The target is dTTP/UTP pyrophosphatase from Nitrosomonas europaea.

Target sequence: MITPAGNCIYLASRSARRRDLLKQIGIRHNILLMREALSRPADVDETPLPEESPADYVYRITHTKSEAGWLRLKQRGLPLLPVLAADTTVVLDGRILGKPQDIGHAEEMLHALSGQEHQVYTAVGLTFQGQTRLRLSTTTVRFRDISPREIQAYIASGEPHDKAGAYAIQGKAAAFIINIDGSYSGVVGLPLFETSQLLEETGISVF

Starting nanobody, numbered sequentially along the chain: QVQLVESGGGLVQPGRSLRLSCAASGYTISKDYMAWYRQAPGKQRELVASISSRGRTNYADSVKGRFTISRDNGKNTVYLQMNSLKPEDTAVYYCNVLLMRYWGQGTQVTVSS

Co-folded model of the target and the binder:
């Protein structure tokens, strides 16, 4: 087994939360930026396929991101270190909840999530030397009843912006959560247990 | 084409009841959360009631105990039973397929003596 030089990886994600989680476990990393679909095709199409299960969806997107990142390393002549990618989705009654399109959409999502359980799926993938390995974290999150006034106040905070399911567990939405069953770091956006297992397979240890 | 058509609105005296209906066509609502919103003149649109695909309901505090949302998936229809109506219930009431963002054109409810 060939180990990566310097025990460093690339993180193929713009998420500050995922970067913070890698820092939390002491993993050295460089950010690998992927193209977004503004003036040219995005590196990864994140559109769900018809009738695609949430698990299949996050697996497919994570696999695609991780391999696209590896290709980018080769194209840019960068050091061929492992590429880590992840994708997170919120699932309510089998329906994928993406990022809110606007304030009204965020309100609809929070009304739908109020007073019940939902799942958060996060897949993590690592591509190294032409091989991609994936892990899935699934967490059940239970929300208390959230009043219309509380939903409006939470939306006004700006926290729902750019978050799957219109919330972030690390912020004020923690006050809505009665219980989680699964991985806290998975809900945040990078399941650290699964990530550590993938890294160990390449010779990179948390400890 | 998806259409949501509300009906059952009107002018009523305080303390009376109305039943609103929302019939969907071009889209089957059986697996969706359905909601009633209302908007009074000069005010923001607010959620009144919602019902999940499995029948779990939620209500705004201002209508709890007076309004009942229900659904008949066989008729592709959602209802709002509004009892003990008050002048402050005066608004245009809208039916919505929650999360899919399909809206009806609304039905006027006016509560006035």
């Amino acid at each position: 087994m060939i180990t990566p030089a310097g025990n460093c990886i690339y993180l193929a994600s713009r998420s500050a939360r995922r970067r913070d989680l890698l820092k939390q476990i002491g993993i050295r990393h460089n950010i690998l930026l992927m193209r977004e679909a503004l003036s040219r095709p995005a590196d990864v199409d994140e559109t769900p396929l018809p009738e695609e299960s949430p698990a299949d969806y996050v697996y497919r997107i994570t696999h695609t991101k991780s391999e696209a990142g590896w290709l980018r390393l080769k194209q840019r002549g960068l050091p061929l270190l492992p590429v880590l990618a992840a994708d997170t989705t919120v699932v309510l009654d089998g329906r994928i909840l993406g990022k809110p399109q606007d304030i009204g959409h965020a309100e609809e999502m929070l009304h739908a999530l109020s007073g019940q359980e939902h799942q958060v799926y996060t897949a993590v993938g690592l591509t190294f030397q032409g091989q991609t390995r994936l892990r899935l974290s699934t967490t059940t999150v239970r929300f208390r009843d959230i009043s219309p006034r509380e939903i409006q106040a939470y939306i006004a905070s700006g926290e729902p912006h750019d978050k799957a399911g219109a919330y972030a567990i690390q912020g004020k939405a923690a006050a809505f959560i009665i219980n989680i069953d699964g991985s806290y770091s998975g809900v945040v956006g990078l399941p650290l247990f699964e990530t550590s297992q993938l890294l160990e397979e390449t010779g990179i240890s948390v400890f | 084409q998806v259409q949501l058509v509300e009906s059952g609105g009107g002018l009523v005296q305080p303390g009376r009841s109305l039943r609103l209906s929302c019939a969907a066509s071009g889209y089957t609502i059986s697996k969706d959360y359905m909601a009633w919103y209302r908007q009074a003149p000069g005010k923001q649109r607010e959620l009144v009631a919602s019902i999940s695909s499995r029948g779990r309901t939620n209500y705004a505090d201002s209508v709890k105990g007076r309004f009942t949302i229900s659904r008949d998936n066989g008729k592709n229809t959602v209802y709002l039973q509004m009892n003990s109506l008050k002048p402050e219930d005066t608004a245009v009431y809208y039916c919505n397929v929650l999360l899919m963002r399909y809206w009806g054109q609304g039905t006027q409810v006016t509560v006035s003596s």

All structures and effects of replacements described here are computed predictions, not measurements.

## Variant 1: R56M

What happens when R56, in the binder's CDR2, becomes methionine?

Result: Predicted affinity is lower. Arginine hydrogen-bonds to the backbone of target S114 and rests against Q116. Methionine keeps only the Q116 contact, so the missing bond is the likely cost. The starting design remains the current lead.

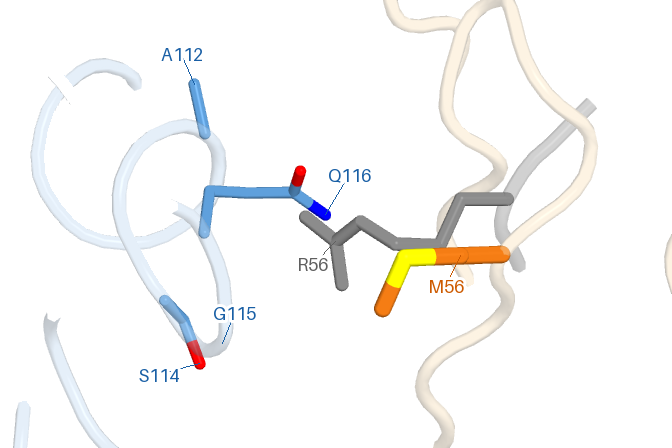
R56M near target S114, G115 and Q116, with the old side chain gray, the new one orange and target residues blue. Only one of the repeated predictions is pictured each time, with dashes for its possible hydrogen bonds; the discussion ignores those that don't recur across predictions.

## Variant 2: I29L and S52T

How does the binder fare with I29L in CDR1 and S52T in CDR2?

Result: Predicted affinity is higher, and both are carried forward. Position 29 makes no lasting target contact either way. T52 brushes target Q116, while binder R56 loses contact with Q116 and binder L98 with A112. These contacts do not explain the gain, and neither replacement can be credited alone.

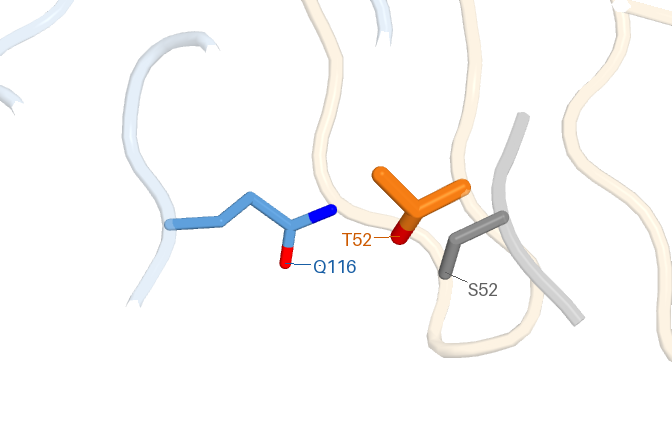
S52T beside target Q116.

## Variant 3: V97K

What does lysine do in place of V97 in CDR3?

Result: It is expected to hurt badly. Valine only grazes target E108, and with lysine the binder cannot be placed reliably. A long, charged side chain may disturb the base of the loop, despite the acid nearby.

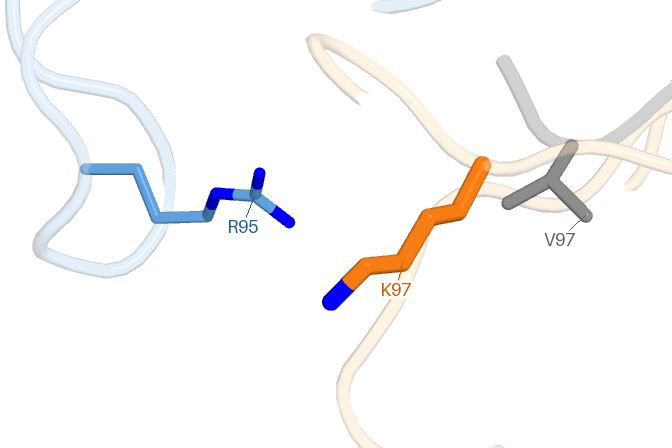
V97K with target R95.

## Variant 4: D32N

Does it matter if D32 in CDR1 becomes neutral asparagine?

Result: Predicted affinity is essentially unchanged, and the current lead keeps D32. The salt bridge to target R95 fades to a faint contact, while binder L98 regains A112. The bridge seems dispensable here.

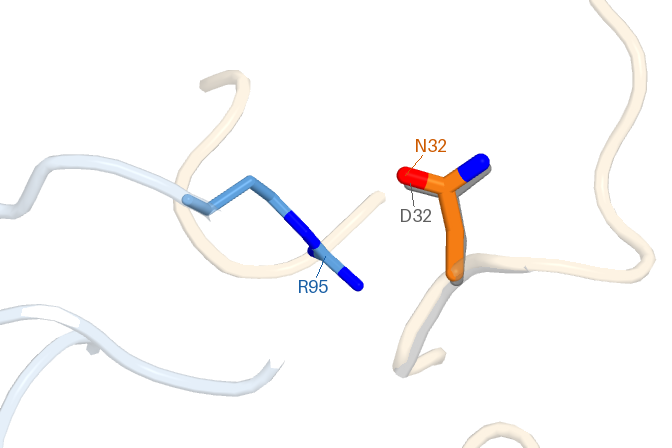
D32N beside target R95.

## Variant 5: R101Q

What follows from putting glutamine at R101 in CDR3?

Result: Predicted affinity is much lower. Arginine forms salt bridges with target D102 and E108, hydrogen-bonds to target Q101 and lies against H105. Glutamine is shorter and uncharged, and the complex becomes uncertain, suggesting that this acidic patch needs a positive partner.

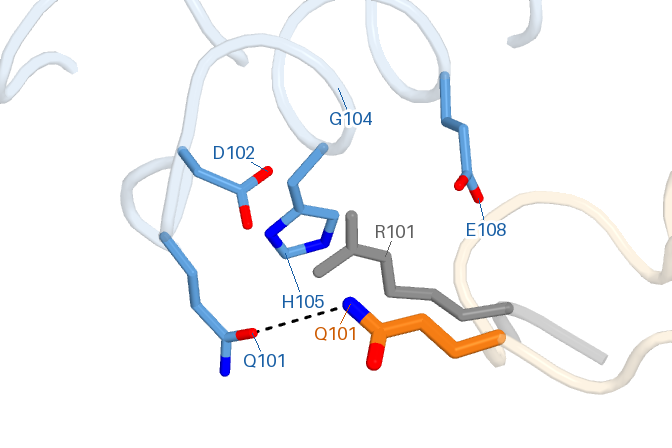
R101Q near target Q101, D102, H105 and E108.

## Variant 6: L99A

What if L99 in CDR3 shrinks to alanine?

Result: The replacement is expected to help, and it joins the current lead. Leucine touches target L97, E108, M109 and A112, and its backbone hydrogen-bonds to E108. With alanine the binder shifts, and A99 meets target R95 instead.

Binder S53 gains a hydrogen bond to D93 and binder L98 reaches L97, while binder Y33 loses L92 and its bonds to D93 and Q116. The smaller side chain may let the whole binder settle more favorably.

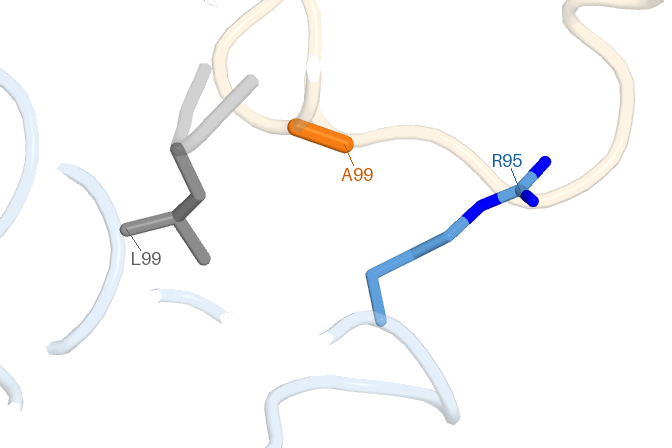
L99A near target R95, with the old binder laid onto the new pose.

## Variant 7: R101L

How does leucine compare with arginine at binder position 101?

Result: Leucine gives far lower predicted affinity. It touches target Q101 and H105, but the hydrogen bond and salt bridges vanish. The binder shifts, restoring Y33's earlier contacts but parting its framework residues L47 and W103 from target H111 and E108. Nonpolar contact apparently cannot replace the charge pairing.

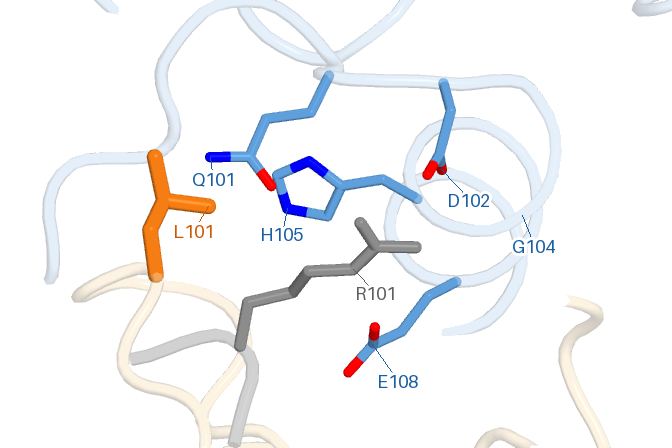
R101L near target Q101, D102, H105 and E108.

## Variant 8: R56D and R101S

What is the effect of R56D in CDR2 together with R101S in CDR3?

Result: The pair is expected to hurt severely. No dependable arrangement emerges once the arginines facing target S114 and G115 and the D102/E108 patch are gone. Both new side chains are short and neither is positive, but their effects cannot be separated.

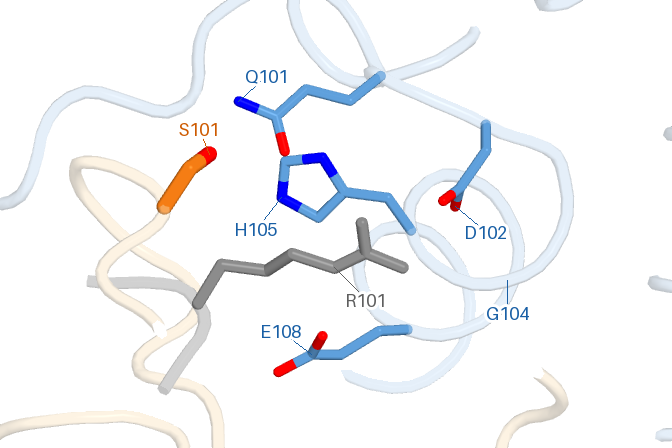
R101S near target Q101, D102, H105 and E108.

## Variant 9: S53N and R101K

How do S53N in CDR2 and R101K in CDR3 work together?

Result: Predicted affinity is lower. N53 preserves the hydrogen bond to target D93. K101 stays positive but merely skims target Q101, with no salt bridges, and the binder shifts, losing its framework contacts with H111 and E108. Arginine's reach and forked tip may matter alongside its charge, though S53N could share the blame.

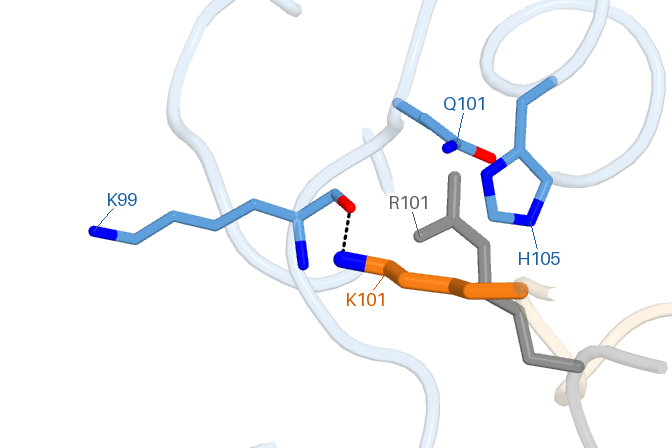
R101K near target K99, Q101 and H105, with the old binder laid onto the new pose.

## Variant 10: Y33D

What happens when Y33 in CDR1 becomes aspartate?

Result: Predicted affinity falls sharply. Tyrosine sits against target A112, and with aspartate the binding position is left unresolved. A short, negative side chain probably suits this helix end poorly, since backbone carbonyl oxygens tend to be exposed at such places.

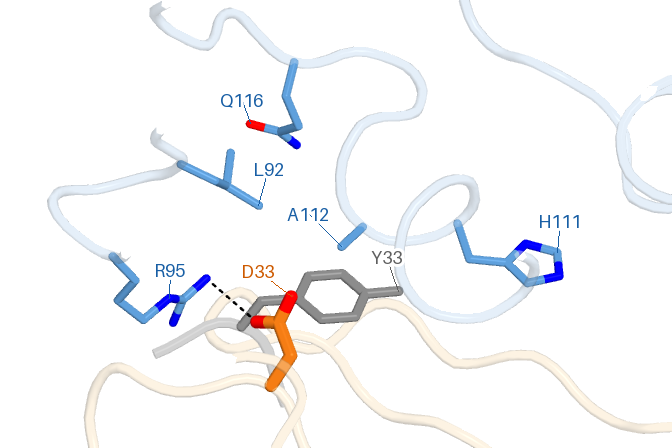
Y33D near target L92, R95, H111, A112 and Q116.

## Variant 11: Y33T and L98E

What comes of combining Y33T in CDR1 with L98E in CDR3?

Result: Together they are expected to hurt greatly. The current lead's Y33 meets target A112 and its L98 nestles against L97, E108 and M109, whereas the variant has no trustworthy placement. Threonine may be too short, and glutamate may repel E108, but neither is tested alone.

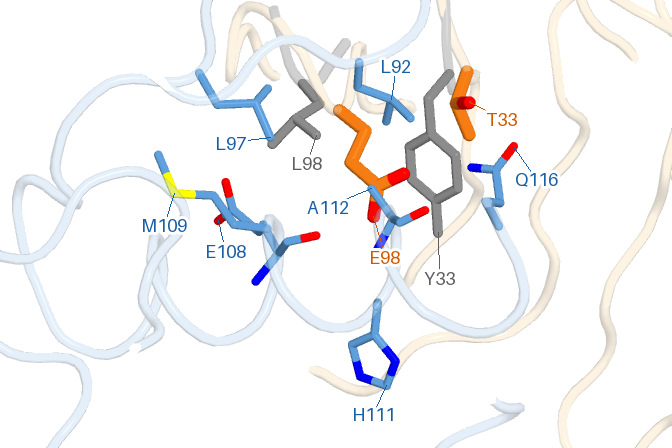
L98E and Y33T near target L97, E108, M109 and A112, with the variant laid onto the earlier design's pose.

## Variant 12: L98R

And what does arginine do at binder position 98?

Result: Much lower affinity is predicted. Arginine could in principle pair with target E108, yet no convincing complex forms in the model. Leucine also touches target L97 and M109, so the site probably prefers a nonpolar side chain to either charge.

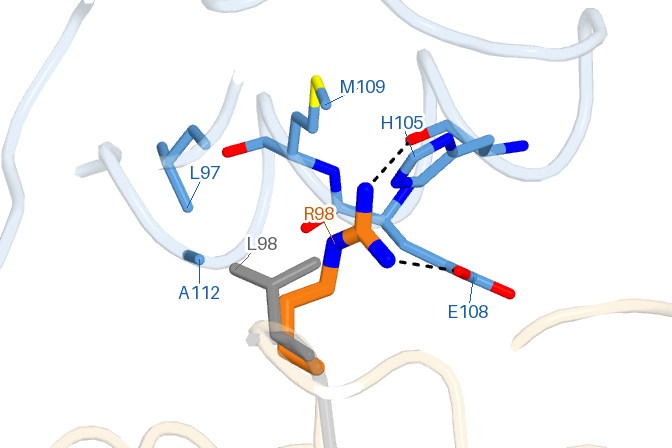
L98R near target L97, E108, M109 and A112.

## Variant 13: Y33K

How does lysine fare in place of binder Y33?

Result: Predicted affinity is higher, and K33 enters the current lead. Lysine keeps the contact with target A112 and adds hydrogen bonds to the backbone of H111 and S114. Its long chain can plausibly deliver a donor to carbonyl oxygens, which aspartate cannot do.

Elsewhere, binder T28 and N96 gain hydrogen bonds to R95 and E108 respectively. Binder R56 gives up its bond to S114, and L98 loses target L97.

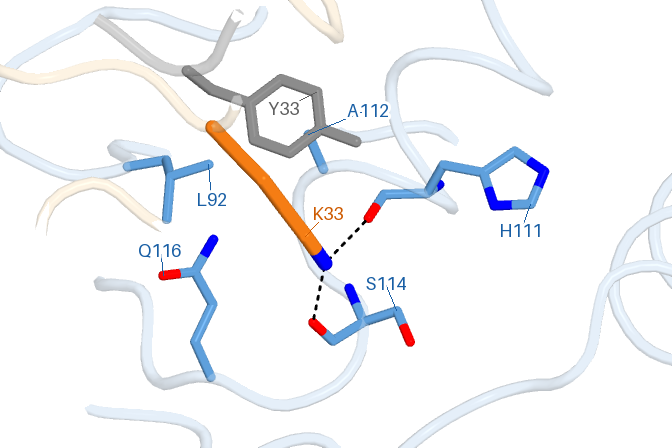
Y33K near target H111, A112 and S114.

## Variant 14: D32Y and R101I

What if D32Y in CDR1 is paired with R101I in CDR3?

Result: Predicted affinity drops steeply. The model cannot settle on a complex without the side chains that form salt bridges to target R95 and D102. Earlier variants make losing R101 the likelier cause, though a bulky tyrosine at 32 may also interfere.

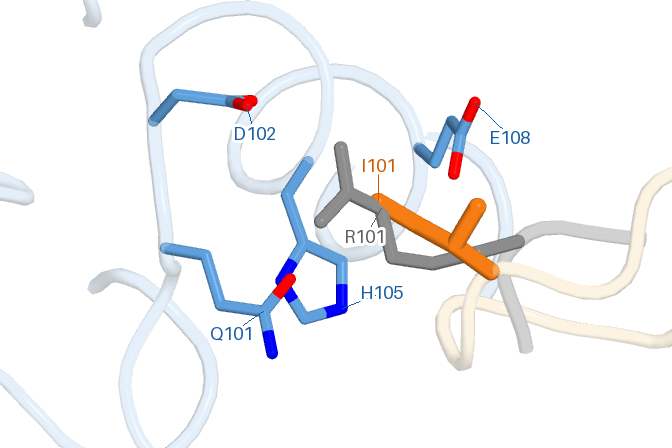
R101I near target Q101, D102, H105 and E108.

## Variant 15: T28L

What changes when T28 in CDR1 becomes leucine?

Result: Predicted affinity stays about level, so T28 is retained. Its backbone hydrogen bond to target R95 gives way to a marginal contact, and binder R101 sits less snugly against target Q101. Neither loss appears to matter much.

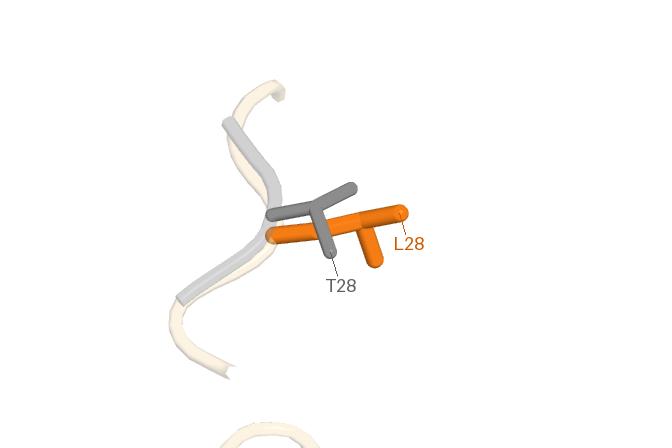
T28L, with no target residue close enough to be drawn.

## Variant 16: R101F

How does an aromatic ring perform at binder position 101?

Result: Phenylalanine is expected to hurt considerably. It lies against target H105 and E108 but loses arginine's bonds to Q101, D102 and E108. The links from binder T28 to R95, R54 to D93 and N96 to E108 also disappear. Bulk again seems a poor substitute for polar pairing.

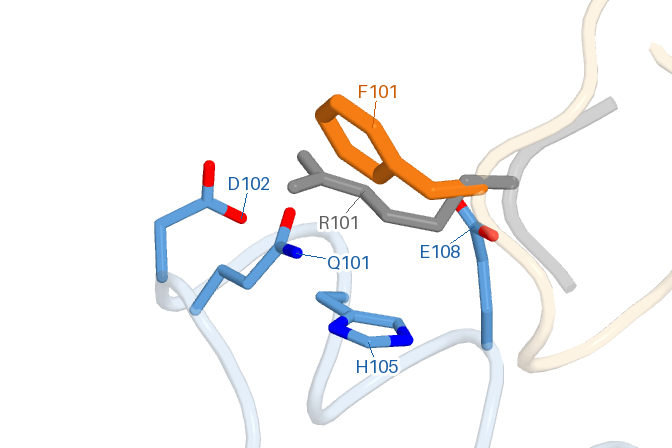
R101F near target Q101, D102, H105 and E108.

## What the predictions favor

The best design is variant 13, carrying I29L, Y33K, S52T and L99A. Its interface is confidently modelled, and its predicted affinity is far higher than that of the starting design.

Final sequence: QVQLVESGGGLVQPGRSLRLSCAASGYTLSKDKMAWYRQAPGKQRELVASITSRGRTNYADSVKGRFTISRDNGKNTVYLQMNSLKPEDTAVYYCNVLAMRYWGQGTQVTVSS

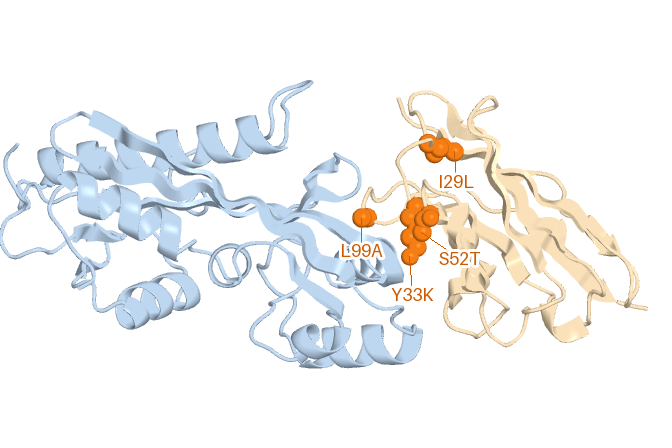
The final complex, with the target pale blue, the binder pale orange and side chains that differ from the start as orange spheres.

The predictions most strongly favor arginine at binder position 101, facing target Q101, D102, H105 and E108. Every variant that replaces it has lower predicted affinity, even the one containing lysine.

Along the target's helix, they favor nonpolar leucine at binder position 98 and small alanine at 99, which in the final complex touches target L97 and M109. At the helix end, lysine at 33 supplies hydrogen bonds to the backbone of H111 and S114. Arginine is preferred to methionine at 56, and in the final complex it reaches target G115 and D145.

Binder S53 and R54 engage target D93, while positions 28 and 32, near R95, tolerate leucine and asparagine respectively. The predictions argue against aspartate at 33, lysine at 97, a charged residue at 98 and giving up the arginine at 101.